Q: The target is a PqqD family protein from Chloroflexota: MTQHLERTYIRRRSDVASRIIEGEAIIVKIKTGENYSLNRVGALVWQMADGTHTLVDIVTAIMDRYDITVDQAQADLSELVSELEREQLVEVGEAPLHS

The starting binder is a nanobody: DVQLVESGGGLVQAGGSLRLSCAASGFTFGTAIMYWGRQAPGKGREWVSGISRFGSFTAYASSVKGRFTISRDNAKNTLYLQMNNLKPEDTALYYCVKPSPDDDSLYLKDEDFAYWGQGTQVTVSS

Co-folded model of the target and the binder:
Amino acid sequence: MTQHLERTYIRRRSDVASRIIEGEAIIVKIKTGENYSLNRVGALVWQMADGTHTLVDIVTAIMDRYDITVDQAQADLSELVSELEREQLVEVGEAPLHS
Amino acid sequence: DVQLVESGGGLVQAGGSLRLSCAASGFTFGTAIMYWGRQAPGKGREWVSGISRFGSFTAYASSVKGRFTISRDNAKNTLYLQMNNLKPEDTALYYCVKPSPDDDSLYLKDEDFAYWGQGTQVTVSS
Repeated sequence: MTQHLERTYIRRRSDVASRIIEGEAIIVKIKTGENYSLNRVGALVWQMADGTHTLVDIVTAIMDRYDITVDQAQADLSELVSELEREQLVEVGEAPLHS
Repeated sequence: DVQLVESGGGLVQAGGSLRLSCAASGFTFGTAIMYWGRQAPGKGREWVSGISRFGSFTAYASSVKGRFTISRDNAKNTLYLQMNNLKPEDTALYYCVKPSPDDDSLYLKDEDFAYWGQGTQVTVSS
């Protein structure tokens, strides 16, 4: 298993467009028109997906705003990151990601 | 055995709304990505919408985006589709769909290996 939260970074891909509306994210792949929606917690993750935050940073942000356990936040985050990567909406790396 | 039982279909005027339900059993519902699909008369089956196992991440076919809302209640093992502003082209048999174990995307890829319910008929008149 490759999820080392303290050195895993995520970055929104440049070929998607997105907008935050009332704390929720709307995401569209520019070339295909495929669309996705994220609820408030997912939108927080999306906003922090700029290549400069580790997954530990993101777990901390989730726990600062929502009343959930660290185990629940880690599990939910790991699942969401896997889903976003599978849909080709983010890049994942083990060092800060720069353009 | 996987069982998916759809309900809530019917006849509705264009511009109207319907809410579909799907009762799921025979698997651990809360650990599965779920979809709605449909089949219009004389056409093949079409993926309509997908939802992540916890409901936080959703996707829609472009033809229904902004009009349909997928949701789930894991405590009740139930999947929902709220359909608003219905159009005659939405007329179809609507199916609750569970992916094959190898399909893990919100966009249904392996429809032939997925589990489809018996469907509920939606008819939109002009």

Where do they meet?

A: The binder's CDR2 runs along the target strand around Ser37 and reaches an acidic helix bearing target Glu79, Glu83 and Glu87. CDR3 also touches both strand and helix. Numbering is sequential along each chain, with no antibody scheme. All structures and effects on binding here are computed predictions, not measurements.

Q: In the first trial, is Arg53Tyr harmful or helpful to the complex?

A: Binder Arg53, in CDR2, lies against target Glu79 and forms a salt bridge with it. The substitution is predicted to be very harmful. No reliable pose emerges, but losing a positive charge beside an acidic helix is a plausible cause. The starting sequence remains the working design.

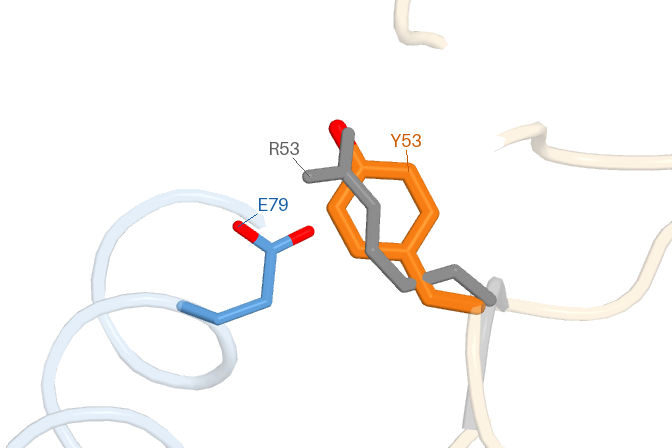
Arg53Tyr is overlaid on the earlier pose beside target Glu79, with the old side chain gray, the new one orange and target residues blue. Dashes in these pictures mark polar contacts in a single prediction; the discussion ignores those that don't recur across predictions.

Q: Binder Thr58 makes a backbone-to-backbone hydrogen bond with target Ser37. Does Thr58Ser strengthen the hold?

A: Yes, predicted binding strengthens, and Ser58 joins the working design. The bond persists, and binder Phe54 gains contact with target Asp76. Removing the methyl group may let CDR2 settle differently.

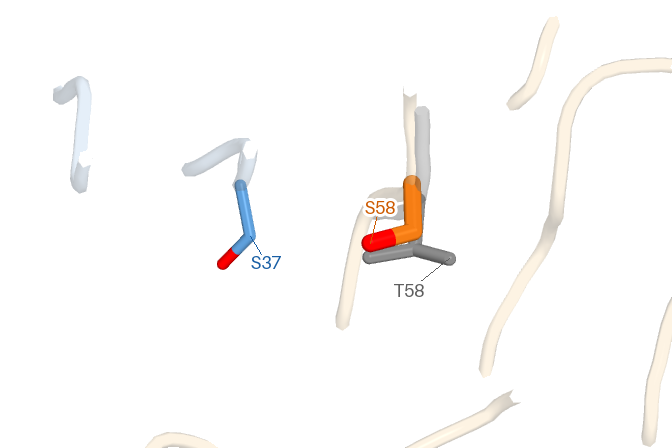
Thr58Ser is shown beside target Ser37.

Q: Binder Gly55 only grazes target Asn39. Is Gly55Leu bad news for binding?

A: Yes, the prediction is worse, so glycine stays. Leucine adds a backbone hydrogen bond to target Asn39 and touches target Val41 and Leu80. Those gains don't explain the decline; perhaps the loop needs glycine's flexibility.

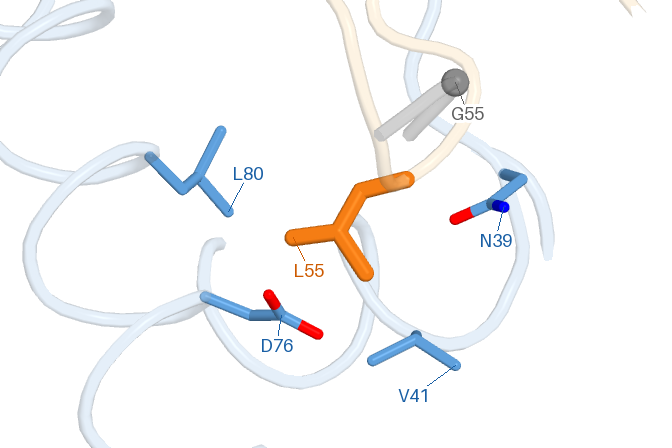
Gly55Leu appears with target Asn39, Val41, Asp76 and Leu80.

Q: In CDR3, Asp104 forms a salt bridge with target Arg86. How does Asp104Ala affect the favorability of binding?

A: It is computed to be about the same. Alanine only brushes target Arg86, suggesting the bridge contributes little. The working design keeps Asp104.

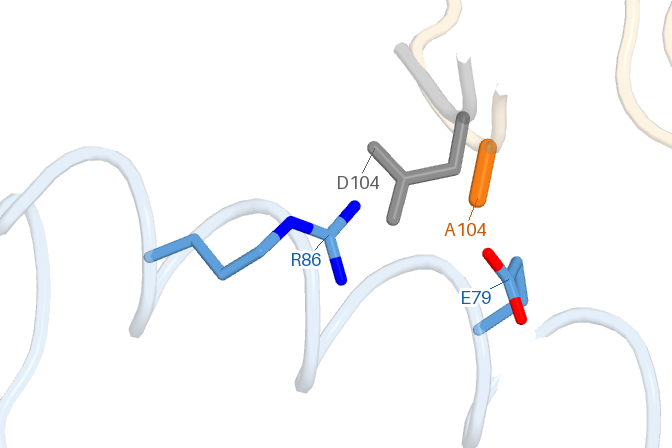
Asp104Ala is shown near target Glu79 and Arg86, with the old binder overlaid on the new pose.

Q: Should I expect Ser52His/Phe57Tyr to boost binding?

A: Binder Ser52 skims target Glu83, while binder Phe57 nestles among target Tyr36, Leu38, Leu80, Glu83, Leu84, Glu87 and Leu89. Expect a steep decline, with no dependable pose. A hydroxyl in that largely hydrophobic pocket or extra bulk at 52 could be responsible. Neither is kept.

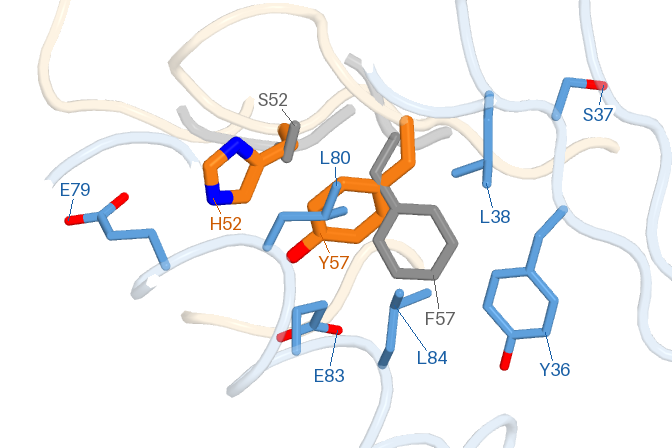
Ser52His/Phe57Tyr appears with target Tyr36, Leu38, Leu80, Glu83 and Leu84.

Q: Is Ser56Glu/Tyr107Gly helpful or harmful?

A: Binder Ser56 pairs backbones with target Asn39. Binder Tyr107 rests on target Glu34 and Tyr36 and hydrogen-bonds to target Asn35's backbone. The pair is predicted to be very harmful and is dropped. The pose is uncertain, but added negative charge near the acidic helix and loss of the ring could both hurt.

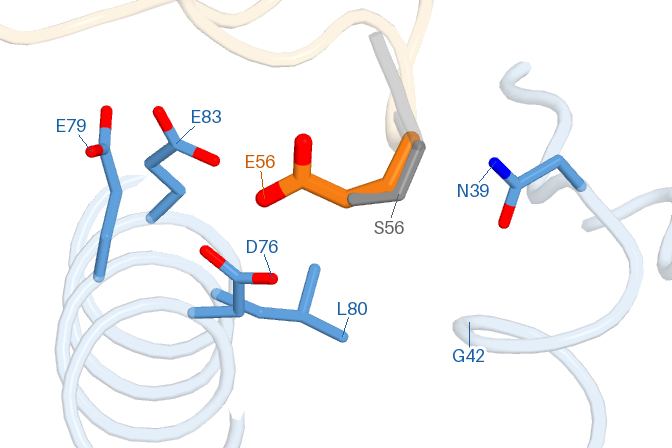
Ser56Glu is shown near target Asn39, Asp76, Glu79 and Glu83.

Q: Does Tyr107Met alone, replacing that ring along the target strand, tighten the grip?

A: No, modelled binding weakens, so tyrosine stays. Methionine still meets target Tyr36 but loses target Glu34 and the bond to target Asn35. Tyrosine's breadth and hydrogen bonding probably both matter.

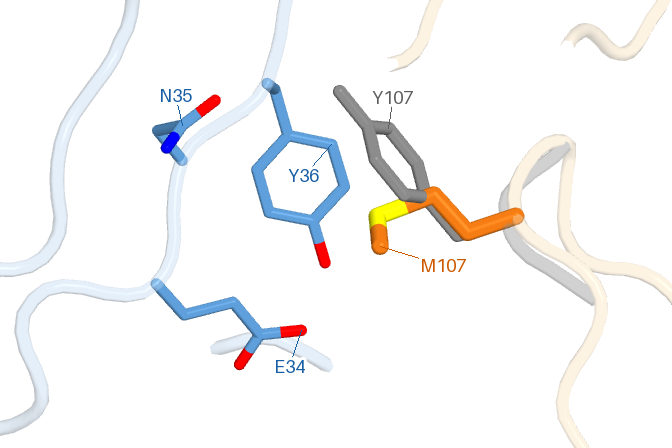
Tyr107Met appears by target Glu34, Asn35 and Tyr36, with the old binder overlaid on the new pose.

Q: Arg53Leu/Ser58Asp changes the residues bonded to target Glu79 and Ser37. Is that bad news?

A: Yes, very bad in the prediction, and neither carries forward. Binder Leu53 touches target Glu79 without a salt bridge, while binder Asp58 preserves the backbone bond. Both make the binder more negative, which probably suits this acidic site poorly.

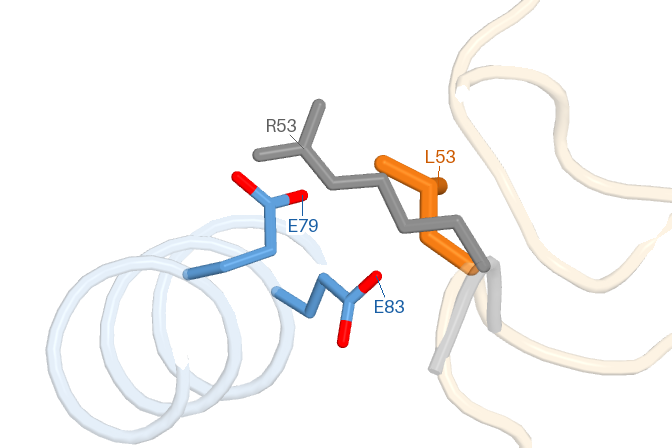
Arg53Leu is shown with target Glu79 and Glu83.

Q: Back at binder Ser56, the backbone partner of target Asn39, what does Ser56Phe do to favorability?

A: Predicted favorability goes down, so serine stays. The backbone bond survives, and the ring adds contact with target Asn39 and Asp76. The contacts give no clear explanation, though these polar neighbors may suit a bulky hydrophobe poorly.

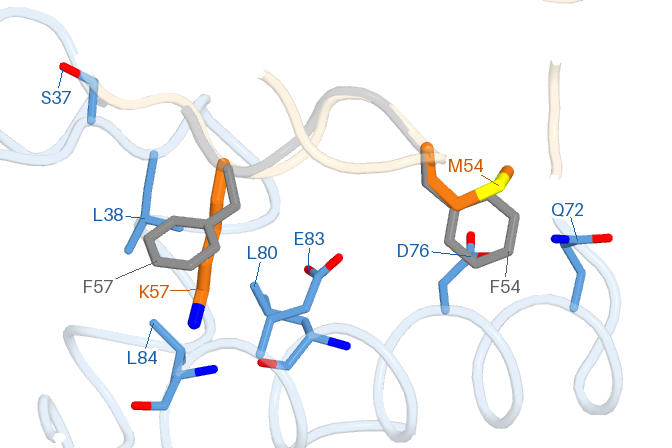
Phe54Met/Phe57Lys is overlaid on the earlier pose near target Leu38, Asp76, Leu80 and Leu84.

Q: That pair, Phe54Met/Phe57Lys, is the trial just before Ser56Phe. Should I expect a boost from it?

A: Binder Phe54 leans on target Asp76 and Glu79, and binder Phe57 fills the leucine-lined pocket. Expect a large decline, without a trustworthy pose. Burying lysine's charge is a plausible cause, though the pair doesn't isolate it. Neither this pair nor Ser56Phe enters the working design.

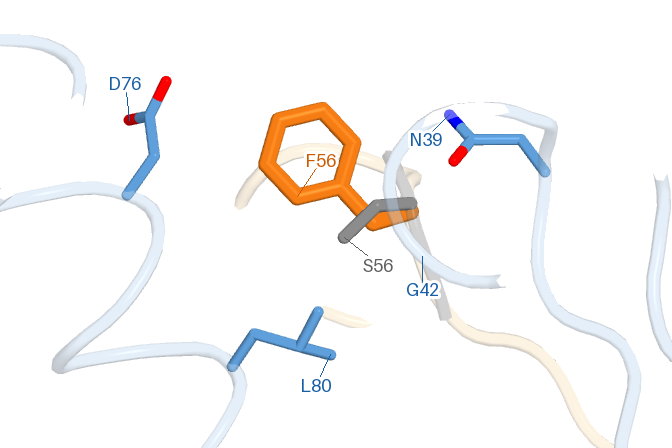
Ser56Phe appears with target Asn39, Gly42, Asp76 and Leu80.

Q: Is Phe54Pro, removing just the ring against target Asp76 and Glu79, harmful or helpful?

A: Harmful, by prediction, and it is dropped. Proline makes only glancing contact with target Glu79 and Glu83, so it probably lacks the reach to cover the helix.

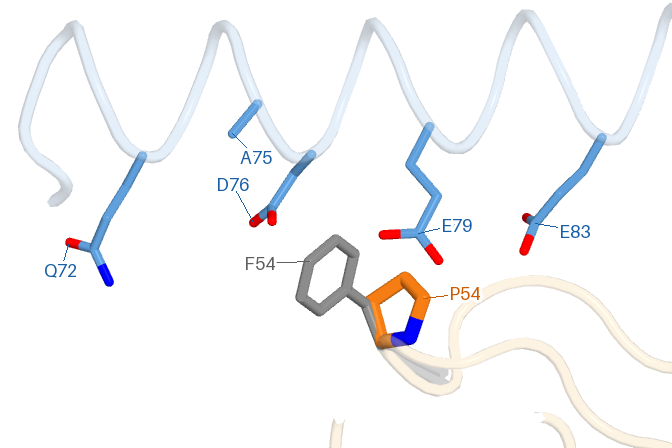
Phe54Pro is shown near target Asp76, Glu79 and Glu83.

Q: Binder Ala59 sits against target Tyr36. Does Ala59Phe strengthen the hold?

A: No, predicted binding gets much weaker. The ring meets target Leu38 and Leu80, and the pose shifts. CDR2 gains helix contacts, but binder Phe54, Tyr60 and Asp104 lose contacts with target Glu79, Asn35 and Arg86, respectively. The original pose seems to need something small here, and alanine stays.

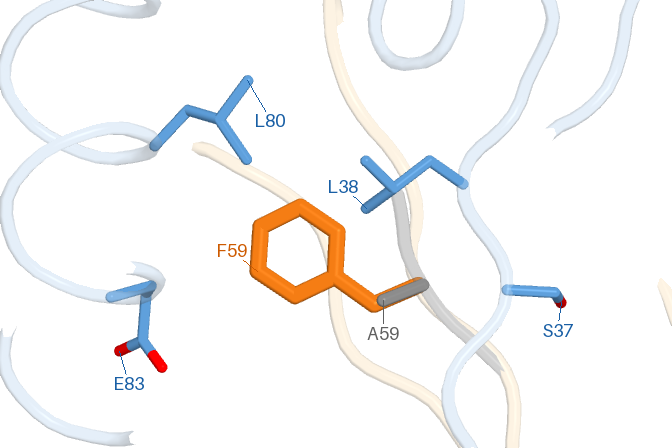
Ala59Phe appears near target Ser37, Leu38, Leu80 and Glu83, with the old binder overlaid on the new pose.

Q: Arg53Ser/Asp104Gly replaces the salt-bridge partners of target Glu79 and Arg86. Is it bad news?

A: Yes, expected binding is weaker, and the pair is dropped. Both new residues scarcely reach the target. Since Asp104Ala is roughly neutral, losing arginine is the likelier cause.

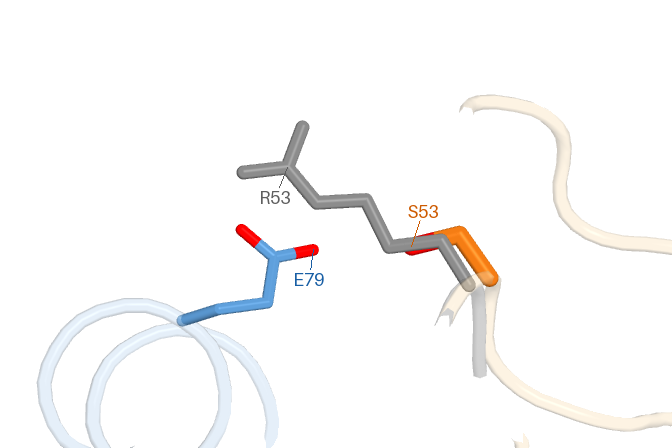
Arg53Ser is shown beside target Glu79.

Q: Binder Phe57 occupies the pocket between the target's strand and helix. How does Phe57Leu affect favorability?

A: Computed favorability rises sharply, and Leu57 enters the working design. It contacts target Tyr36, Leu38, Glu83, Leu84 and Leu89. Binder Ser52 and the backbone of binder Arg53 gain hydrogen bonds to target Glu83, while binder Ser105 loses its bond to target Glu87. A smaller hydrophobe may let CDR2 sit closer to the helix.

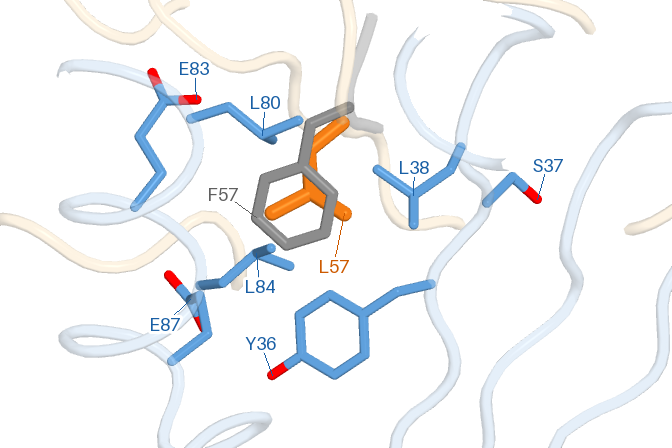
Phe57Leu appears among target Tyr36, Leu38, Leu80, Glu83 and Leu84.

Q: Binder Arg53 now bonds to target Glu79 and Glu83, and binder Tyr107 lies along target Glu34, Asn35 and Tyr36. Should I expect a boost from Arg53Tyr/Tyr107Pro?

A: No, expect a decline; neither is kept. Tyrosine touches target Glu79 without the salt bridge, and proline hardly meets the strand. These losses apparently outweigh new hydrogen bonds from binder Ser58 and Tyr60 to target Ser37 and Asn35.

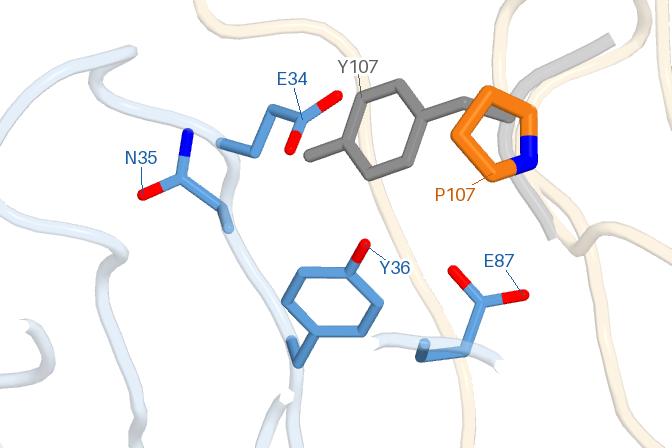
Tyr107Pro is shown with target Glu34, Asn35, Tyr36 and Glu87.

Q: Binder Ser52 hydrogen-bonds to target Glu83, and binder Ser105 grazes target Glu87. Is Ser52Arg/Ser105Asn harmful or helpful?

A: Very harmful, as modelled, so it is dropped. Arginine forms salt bridges with target Glu83 and Glu87 but approaches target Arg86. Asparagine finds no stable contact, and binder Phe54 leaves target Asp76. Crowding or repulsion may outweigh the bridges.

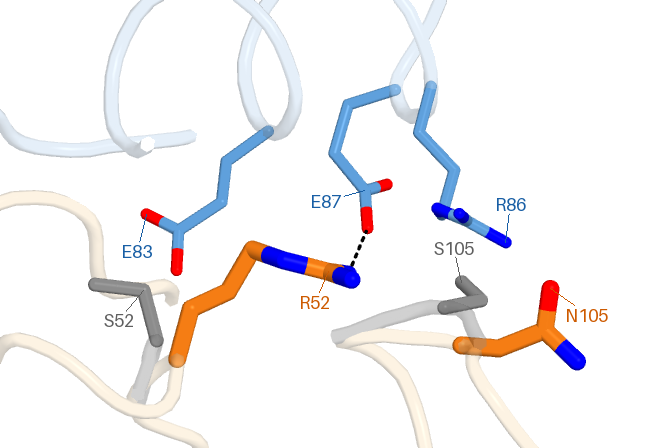
Ser52Arg/Ser105Asn appears with target Glu83, Arg86 and Glu87.

Q: Ser52Gly/Phe54Leu changes that same serine and the ring on target Asp76 and Glu79. Does it strengthen the hold?

A: Yes, predicted binding strengthens, and both join the working design. Leucine keeps both contacts, while glycine only brushes target Glu83. Binder Ser105 regains its bond to target Glu87, though binder Leu106 loses target Tyr36 and binder Tyr107 loses a bond to target Asn35. Less bulk may ease the fit, but neither substitution can take sole credit.

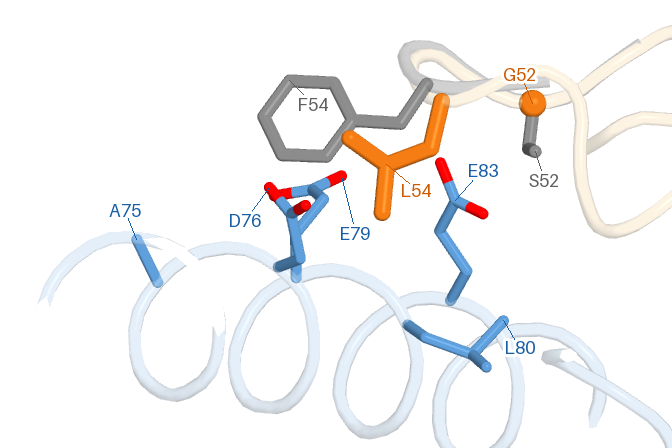
Ser52Gly/Phe54Leu is shown near target Asp76, Glu79, Leu80 and Glu83.

Q: Binder Arg53 still pairs with target Glu79, and binder Gly55 skims target Asn39. Is Arg53Ile/Gly55Pro bad news?

A: Yes, predicted binding falls, and neither is kept. Isoleucine retains contact with target Glu79 and the backbone bond to target Glu83, and proline still only skims target Asn39. The salt bridges to target Glu79 and Arg86 both disappear. Lost charge or a stiffer loop could explain the result.

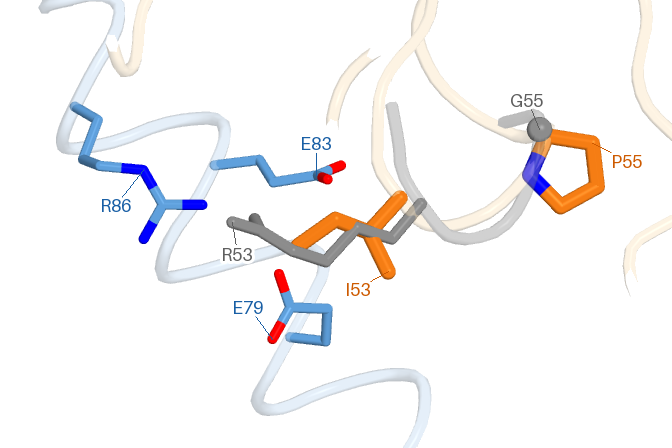
Arg53Ile/Gly55Pro appears with target Glu79, Glu83 and Arg86.

Q: Which design is best overall?

A: The one carrying Ser52Gly/Phe54Leu/Phe57Leu/Thr58Ser, predicted to bind far better than the start, with a confidently modelled interface: DVQLVESGGGLVQAGGSLRLSCAASGFTFGTAIMYWGRQAPGKGREWVSGIGRLGSLSAYASSVKGRFTISRDNAKNTLYLQMNNLKPEDTALYYCVKPSPDDDSLYLKDEDFAYWGQGTQVTVSS

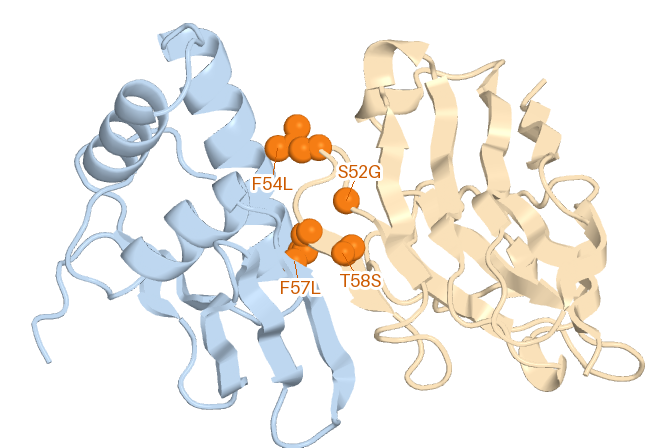
The final complex shows the target in pale blue, the binder in pale orange and the changed side chains as orange spheres.

Q: What does this target want from a binder?

A: The predictions favor a compact CDR2, with Leu57 in the pocket lined by target Tyr36, Leu38 and Leu84, and a positive Arg53 paired with target Glu79. They favor serines at binder positions 56 and 58, whose backbones bond to the target, small residues at 52, 55 and 59, and enough side chain at 54 to reach the helix. In CDR3, they prefer Tyr107 along the strand, while Asp104's salt bridge appears dispensable.

They argue against removing binder Arg53 or Tyr107 and against enlarging the small CDR2 residues, even when that adds contacts. Less certainly, since the evidence comes from paired substitutions, they disfavor polar groups at binder position 57 and acidic ones at 56 or 58.